Client: A tryptophan on a helix marks the site I want to cover on an IS30 family transposase from Maribacter.

The target sequence: MTGRIGIDKRPKVVEHRSRIGDIEVNLMIGENHKSALLVMTDRTTLVTMIEKLNSKNAEEVYHKMNERLTNFNSSWVETLTLDNRKEFAYHYKIVKDLNVKIYFTRP

My starting minibinder: SLRRLFRELQEITEEIIDTLLNNPDDVERLAELFKKYRKVLKELIEELKKRAGENKEYARMAKLLEAVFEIYKNDPEAVVIEIVAQRIVIRNN

Modelled complex:
């Protein structure tokens, strides 16, 4: 069973914004639905990685997130915090590929 | 100050995101924003280095941000796009 671990289980150190590698991941859609972005921000340094999304399906989100985070040397990434969205259905592949812990906000 | 520089970096990032979402064809605006971003990032790195003795994490932050900035230096056009929307801004074709 592919369980989604809730943000209530996220280590408190992430809330302190005191270490590097705790990444917030958001999907953002433009006002006219013309553009969509995958935005990945380190909570401490505010380094922000942005990918344009075309189809916004789970497969595209997985591939772009995996590719971008791999390019940043995965040893920097400790956790990912994601919205509880269908576009993150392949989160279990991200956990396996990057050896990171993923937490989901409430639906 | 560090607080001011982090705030400036965040504000520029928010403007870049808004432009990419709502006016992605405005490449002049994006280029201007990326230039501002690099300038503030450089200032933030320098300030973190100056204060590294006060907090070990400042030294670590500076090293990570320098790695980001060095990508900019080696390929300014691609590095700017790498940070914010590498595959979007350059491929505005």
């Amino acid at each position: 069973m592919t369980g989604r671990i809730g943000i209530d289980k996220r280590p408190k150190v992430v809330e302190h914004r005191s270490r590097i590698g705790d990444i917030e991941v958001n999907l953002m859609i433009g006002e006219n639905h013309k553009s969509a972005l995958l935005v990945m921000t380190d909570r401490t340094t505010l380094v922000t990685m942005i990918e344009k999304l075309n189809s916004k399906n789970a497969e595209e989100v997985y591939h772009k997130m995996n590719e971008r985070l791999t390019n940043f040397n995965s040893s920097w990434v400790e956790t990912l915090t994601l919205d509880n969205r269908k576009e993150f259905a392949y989160h279990y592949k991200i956990v396996k590929d990057l050896n990171v812990k993923i937490y989901f906000t409430r639906p | 100050s560090l607080r001011r520089l982090f705030r400036e970096l965040q504000e520029i990032t928010e403007e870049i995101i808004d432009t990419l979402l709502n006016n992605p064809d405005d490449v002049e605006r994006l280029a201007e924003l990326f230039k501002k971003y690099r300038k503030v990032l450089k200032e933030l790195i320098e300030e973190l280095k100056k204060r590294a003795g006060e907090n070990k994490e400042y030294a670590r932050m500076a090293k990570l941000l320098e790695a980001v900035f060095e990508i900019y230096k080696n390929d300014p056009e691609a590095v700017v796009i790498e940070i914010v929307a590498q595959r979007i801004v350059i491929r505005n074709n």

Consultant: That is the target's Trp76, which meets the binder's Leu64 on helix 3, while binder helix 1 lies across the target's strands. All structures and binding effects here are computed estimates, unchecked by experiment. Each binder mutant is compared with the incumbent, the best design so far.

Client: Tell me whether E47T affects binding.

Consultant: It isn't predicted to, so the incumbent stays. Neither side chain keeps contact with the target from helix 2, though binder Leu21 loses a backbone hydrogen bond to target Ser35.

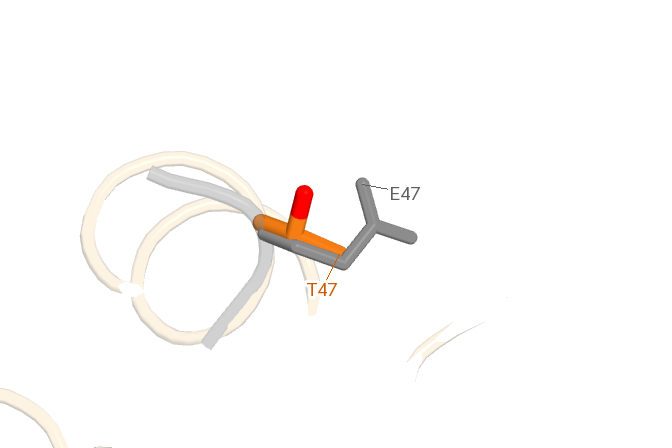
E47T, with no target residue close enough to draw; close-ups show old side chains gray, new ones orange and target residues blue. In every panel, a dashed line is a polar contact in that particular model; the discussion ignores those that don't recur across predictions.

Client: Describe how L21I/V68A/E82R compares.

Consultant: It is predicted to bind more weakly, with no reliable placement. Leu21 nestled among target Met28, Ile29, Gly30, Ser35, Ala36 and Leu37; Val68 touched target Phe72; Glu82 formed a salt bridge with target Arg68. Reshaping, shrinking or charge reversal could each be responsible.

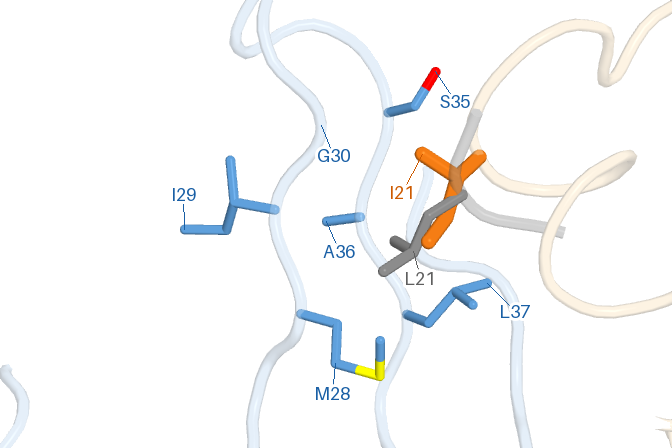
L21I beside target Met28 to Gly30 and Ser35 to Leu37.

Client: Is L20T going to bind worse?

Consultant: Yes, by prediction, and its position becomes uncertain. Leu20 on helix 1 rested against target Leu37 and Ile50, a greasy surface that probably suits short, polar threonine poorly.

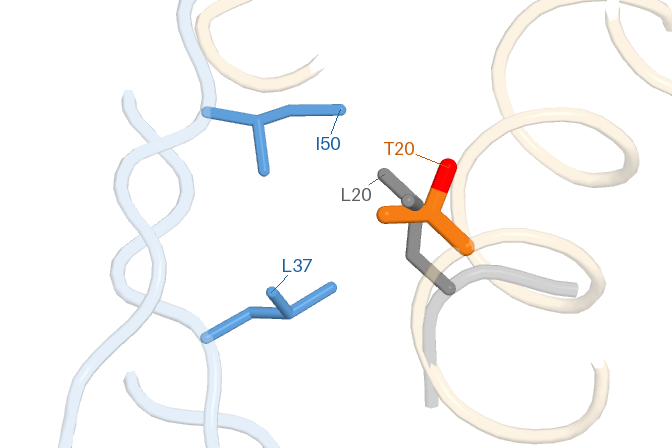
L20T with target Leu37 and Ile50.

Client: Does F6D/N22T/R87L affect binding?

Consultant: It seems to: predicted binding weakens sharply, leaving no dependable arrangement. Phe6 lay against target Thr45, Asn22 hydrogen-bonded to the backbone of target Glu31, and Arg87 had no lasting partner. Their effects can't be separated.

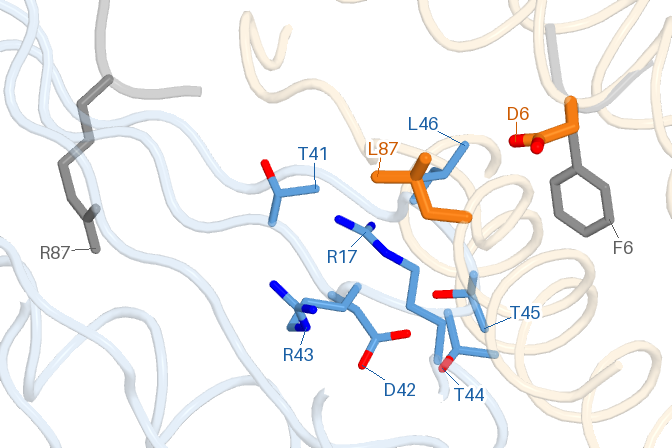
R87L and F6D on the earlier pose, with target Arg17 and Thr41 to Leu46.

Client: How does F6Q/L41T/P76Y compare?

Consultant: It is predicted to bind more tightly and becomes the incumbent. Gln6 only grazes target Thr45, and positions 41 and 76 stay off the interface. Binder Leu64 trades target Ile20 for Val47, and binder Tyr72 gains target Met49. Helix 3 may sit better, but no single substitution can take credit.

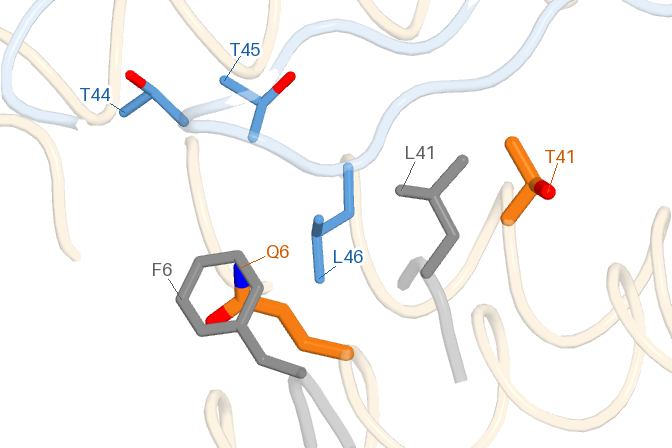
F6Q and L41T with target Thr44, Thr45 and Leu46.

Client: Will R60F bind worse?

Consultant: Yes, in the model. Phenylalanine keeps arginine's contact with target Ile20 and adds Trp76, but the binder shifts. Reaching the tryptophan may cost a better fit overall.

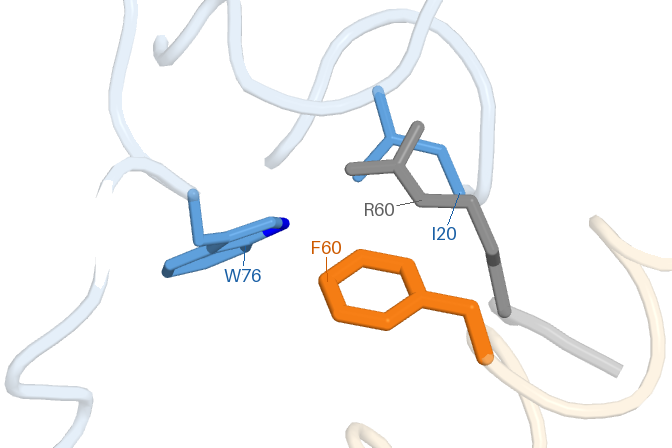
R60F with target Ile20 and Trp76.

Client: Tell me whether E57P/L65D matters.

Consultant: It seems to: modeled binding weakens. Glu57's faint touch on target Ile20 and Leu65's contact with target Val47 vanish, and binder Leu64 swaps Val47 for Ile20. Proline can disrupt helices, and aspartate suits hydrophobic surfaces badly, so either may contribute.

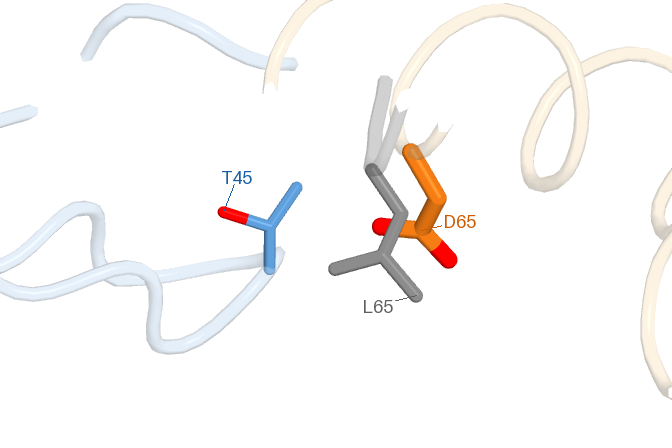
L65D near target Thr45, with the old binder laid onto the new pose.

Client: Describe how I16F/L64W/Y72K binds.

Consultant: More weakly than the incumbent, the prediction says. Phe16 leans on target Ile50, and Trp64 extends leucine's contacts with target Val47 and Trp76 to Ile20, Asp42, Thr45 and Phe72. But Lys72 loses tyrosine's packing on target Met49 and hydrogen bonds to Glu51 and Arg68, which may outweigh those gains.

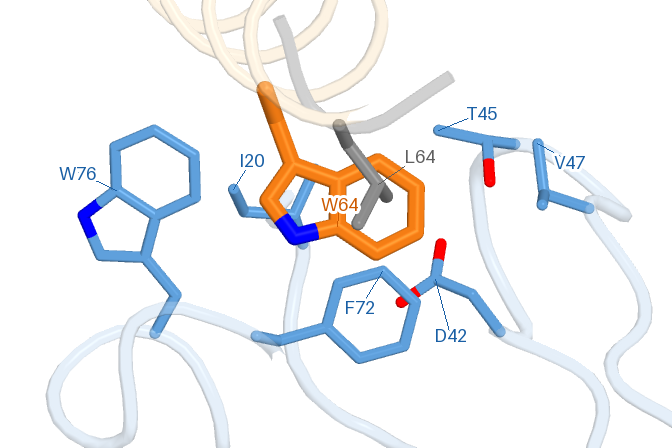
L64W among target Ile20, Asp42, Thr45, Val47, Phe72 and Trp76.

Client: Is T13S going to bind worse?

Consultant: Yes, worse as computed. Serine loses threonine's contact with target Thr48, the binder moves, and its Tyr72 leaves target Met49. The missing methyl group probably helps seat helix 1.

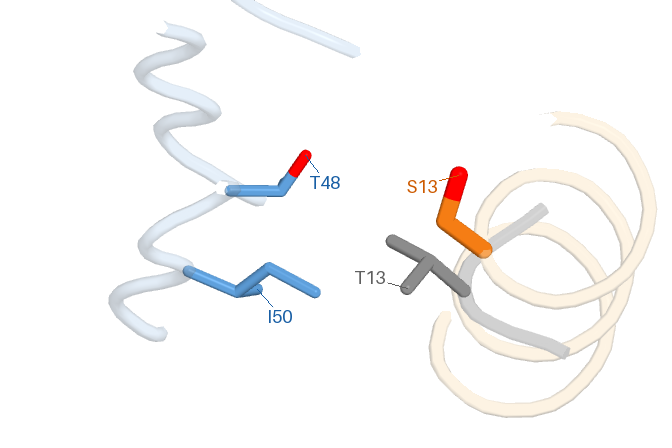
T13S with target Thr48 and Ile50.

Client: Does T13S/R60D/V68I change binding?

Consultant: It seems to: predicted binding falls steeply, without a trustworthy placement. Beyond the serine, already unfavorable alone, aspartate brings negative charge where Arg60 met target Ile20. Isoleucine may crowd Val68's space against target Val47, Met49 and Phe72.

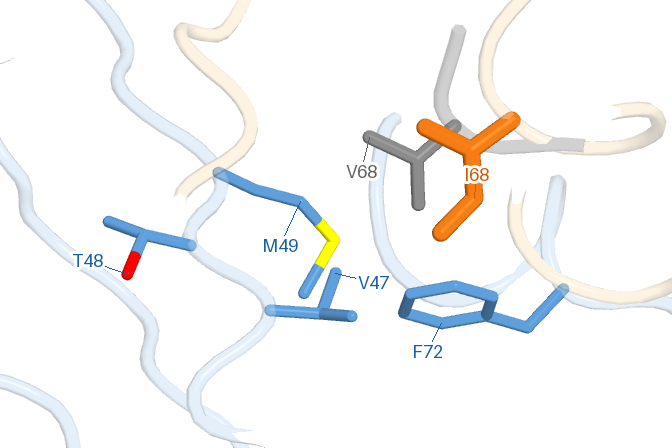
V68I with target Val47, Thr48, Met49 and Phe72.

Client: How does Q10E/L21H/N22H compare?

Consultant: It is expected to bind far more weakly, and its position is unresolved. Gln10 only brushed target Leu46, so I suspect the histidines, which replace Leu21's broad packing and Asn22, the partner of target Glu31.

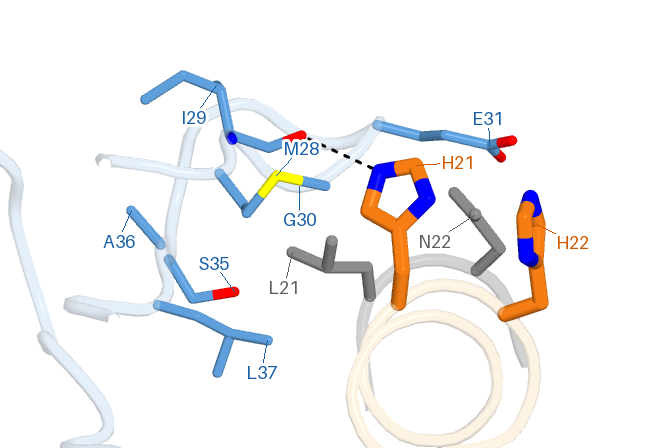
L21H and N22H beside target Met28 to Glu31 and Ser35 to Leu37.

Client: Will I17V bind worse?

Consultant: Yes, by prediction. Isoleucine sat against target Val39 and Ile50; valine meets Met28 instead, as the binder shifts and its Tyr72 loses target Met49. The longer side chain apparently holds helix 1 in register.

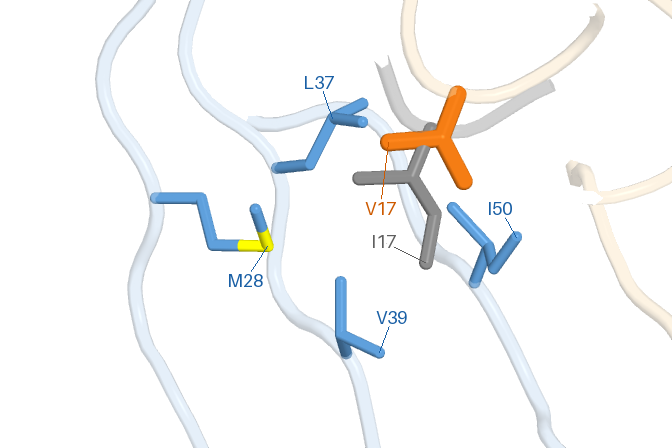
I17V with target Met28, Leu37, Val39 and Ile50.

Client: Tell me whether I16F alone affects binding.

Consultant: It seems to: computed binding weakens. The ring presses on target Ile50, which isoleucine hardly reached, but binder Leu64 loses target Val47. Bulk on helix 1 may unsettle helix 3.

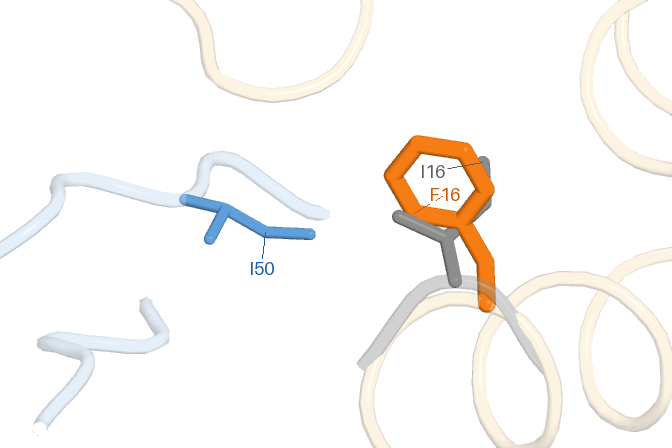
I16F with target Ile50.

Client: Describe how L21Q/R60Y fares.

Consultant: It is predicted to bind much more weakly, with no credible arrangement. Glutamine puts a polar amide in Leu21's largely nonpolar niche, and tyrosine puts a ring beside target Ile20, where phenylalanine was unfavorable. Both could hurt.

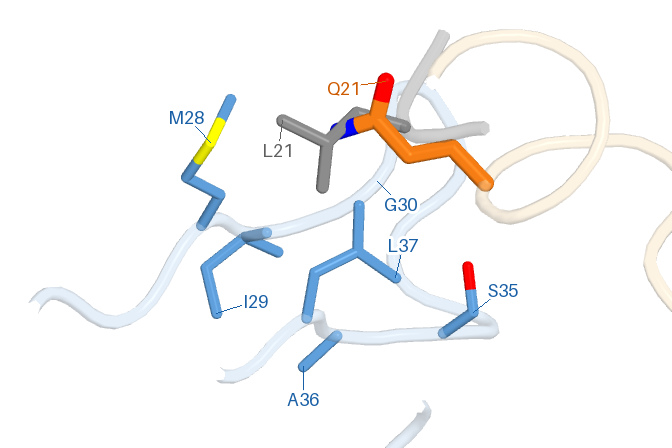
L21Q beside target Met28 to Gly30 and Ser35 to Leu37.

Client: Is L20I going to bind worse?

Consultant: Yes, in the model. Both residues touch target Leu37, so contacts don't explain it. Isoleucine, like threonine, branches next to the backbone, which may suit this helical position less well.

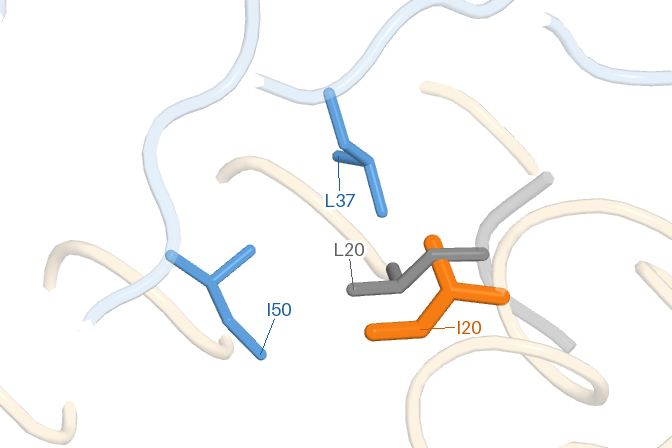
L20I with target Leu37 and Ile50.

Client: Does L21Y/R60L/A67V affect binding?

Consultant: It seems to: predicted binding drops heavily, and no placement is convincing. Tyrosine may overfill Leu21's niche, leucine removes Arg60's charge and reach near target Ile20, and valine adds bulk where Ala67 met target Phe72. The culprit is unclear.

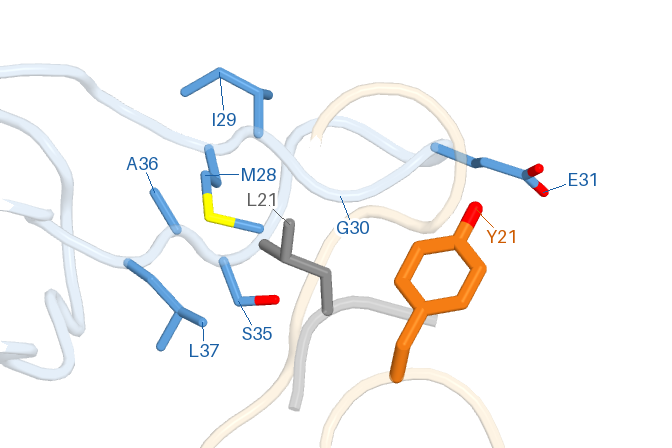
L21Y beside target Met28 to Glu31 and Ser35 to Leu37.

Client: How does V79H compare?

Consultant: It is predicted to bind far more tightly and becomes the incumbent. Neither valine nor histidine holds a target contact from this spot on helix 3. Binder Gln6 gains a hydrogen bond to the backbone of target Thr45, but the contacts don't account for so large a gain.

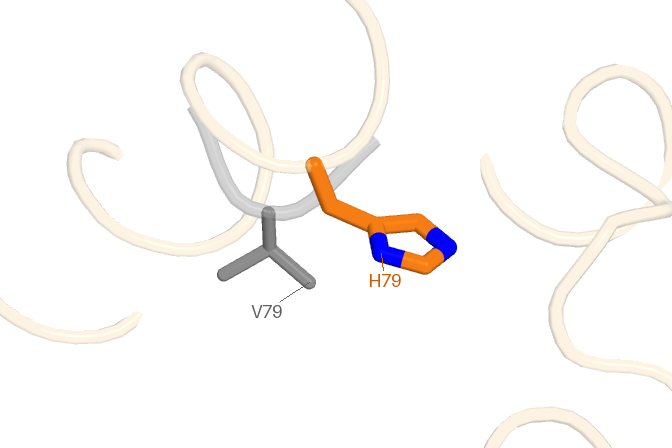
V79H, with no target residue close enough to draw.

Client: Will Y72Q/D75N bind worse?

Consultant: No, better by prediction, so it takes over as incumbent. In the previous incumbent, Tyr72 touched target Ile50 and bonded to the backbone of Thr48, while Asp75 formed a salt bridge with target Arg68. Now Gln72 lies against target Met49 and Ile50, both new amides hydrogen-bond to Ile50's backbone, and Asn75 also bonds to target Glu51 and Arg68. Amides both donate and accept hydrogen bonds, which probably suits this strand edge, though neither is assessed alone.

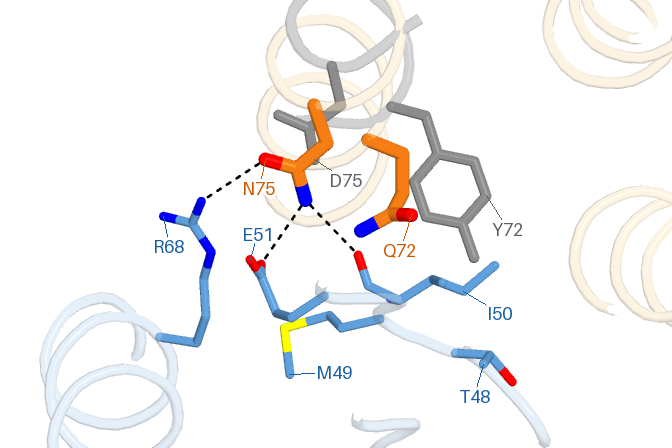
Y72Q and D75N with target Thr48 to Glu51 and Arg68.

Client: Tell me whether Q10Y/A67K affects binding.

Consultant: It doesn't appear to in the model, so the incumbent stays. Tyr10 settles on target Leu46, and Lys67 on target Phe72, both only brushed before; Lys67 also bonds to the backbone of target Asn71. The added contacts bring no evident benefit.

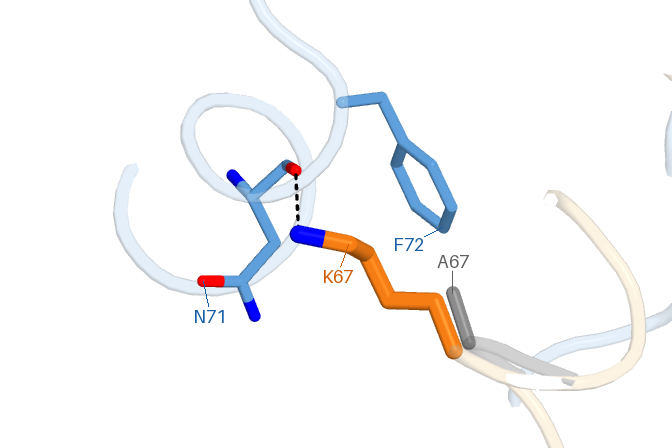
A67K with target Asn71 and Phe72.

Client: Which design comes out best overall?

Consultant: The one carrying F6Q/L41T/Y72Q/D75N/P76Y/V79H, with a confidently modeled interface and predicted binding far better than the start.

Its sequence: SLRRLQRELQEITEEIIDTLLNNPDDVERLAELFKKYRKVTKELIEELKKRAGENKEYARMAKLLEAVFEIQKNNYEAHVIEIVAQRIVIRNN

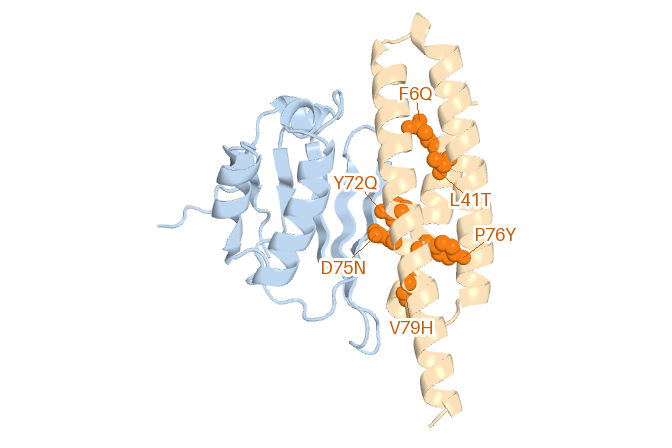
The final complex, target pale blue and binder pale orange, with side chains that differ from the start as orange spheres.

Client: What does this target want from a binder?

Consultant: The predictions favor closely fitted side chains on helix 1: Thr13 against target Thr48, Ile17 against target Leu37, Val39 and Ile50, and Leu20 against target Leu37. They also favor keeping Leu21 in its niche and Asn22 at target Glu31, though these only change alongside other substitutions.

On helix 3, they favor Arg60 beside target Ile20, with aliphatic Leu64, Leu65 and Val68 covering the patch formed by target Val47, Met49, Phe72 and Trp76. Further along come polar partners: Gln72 and Asn75 at the backbone of target Ile50, and Glu82 opposite target Lys52. His79 is favored without a clear structural reason.

They argue against shortening binder residues 13 or 17, branching near the backbone at 20, and placing phenylalanine at 16 or 60. Extra contact is a poor guide when it disturbs the fit elsewhere.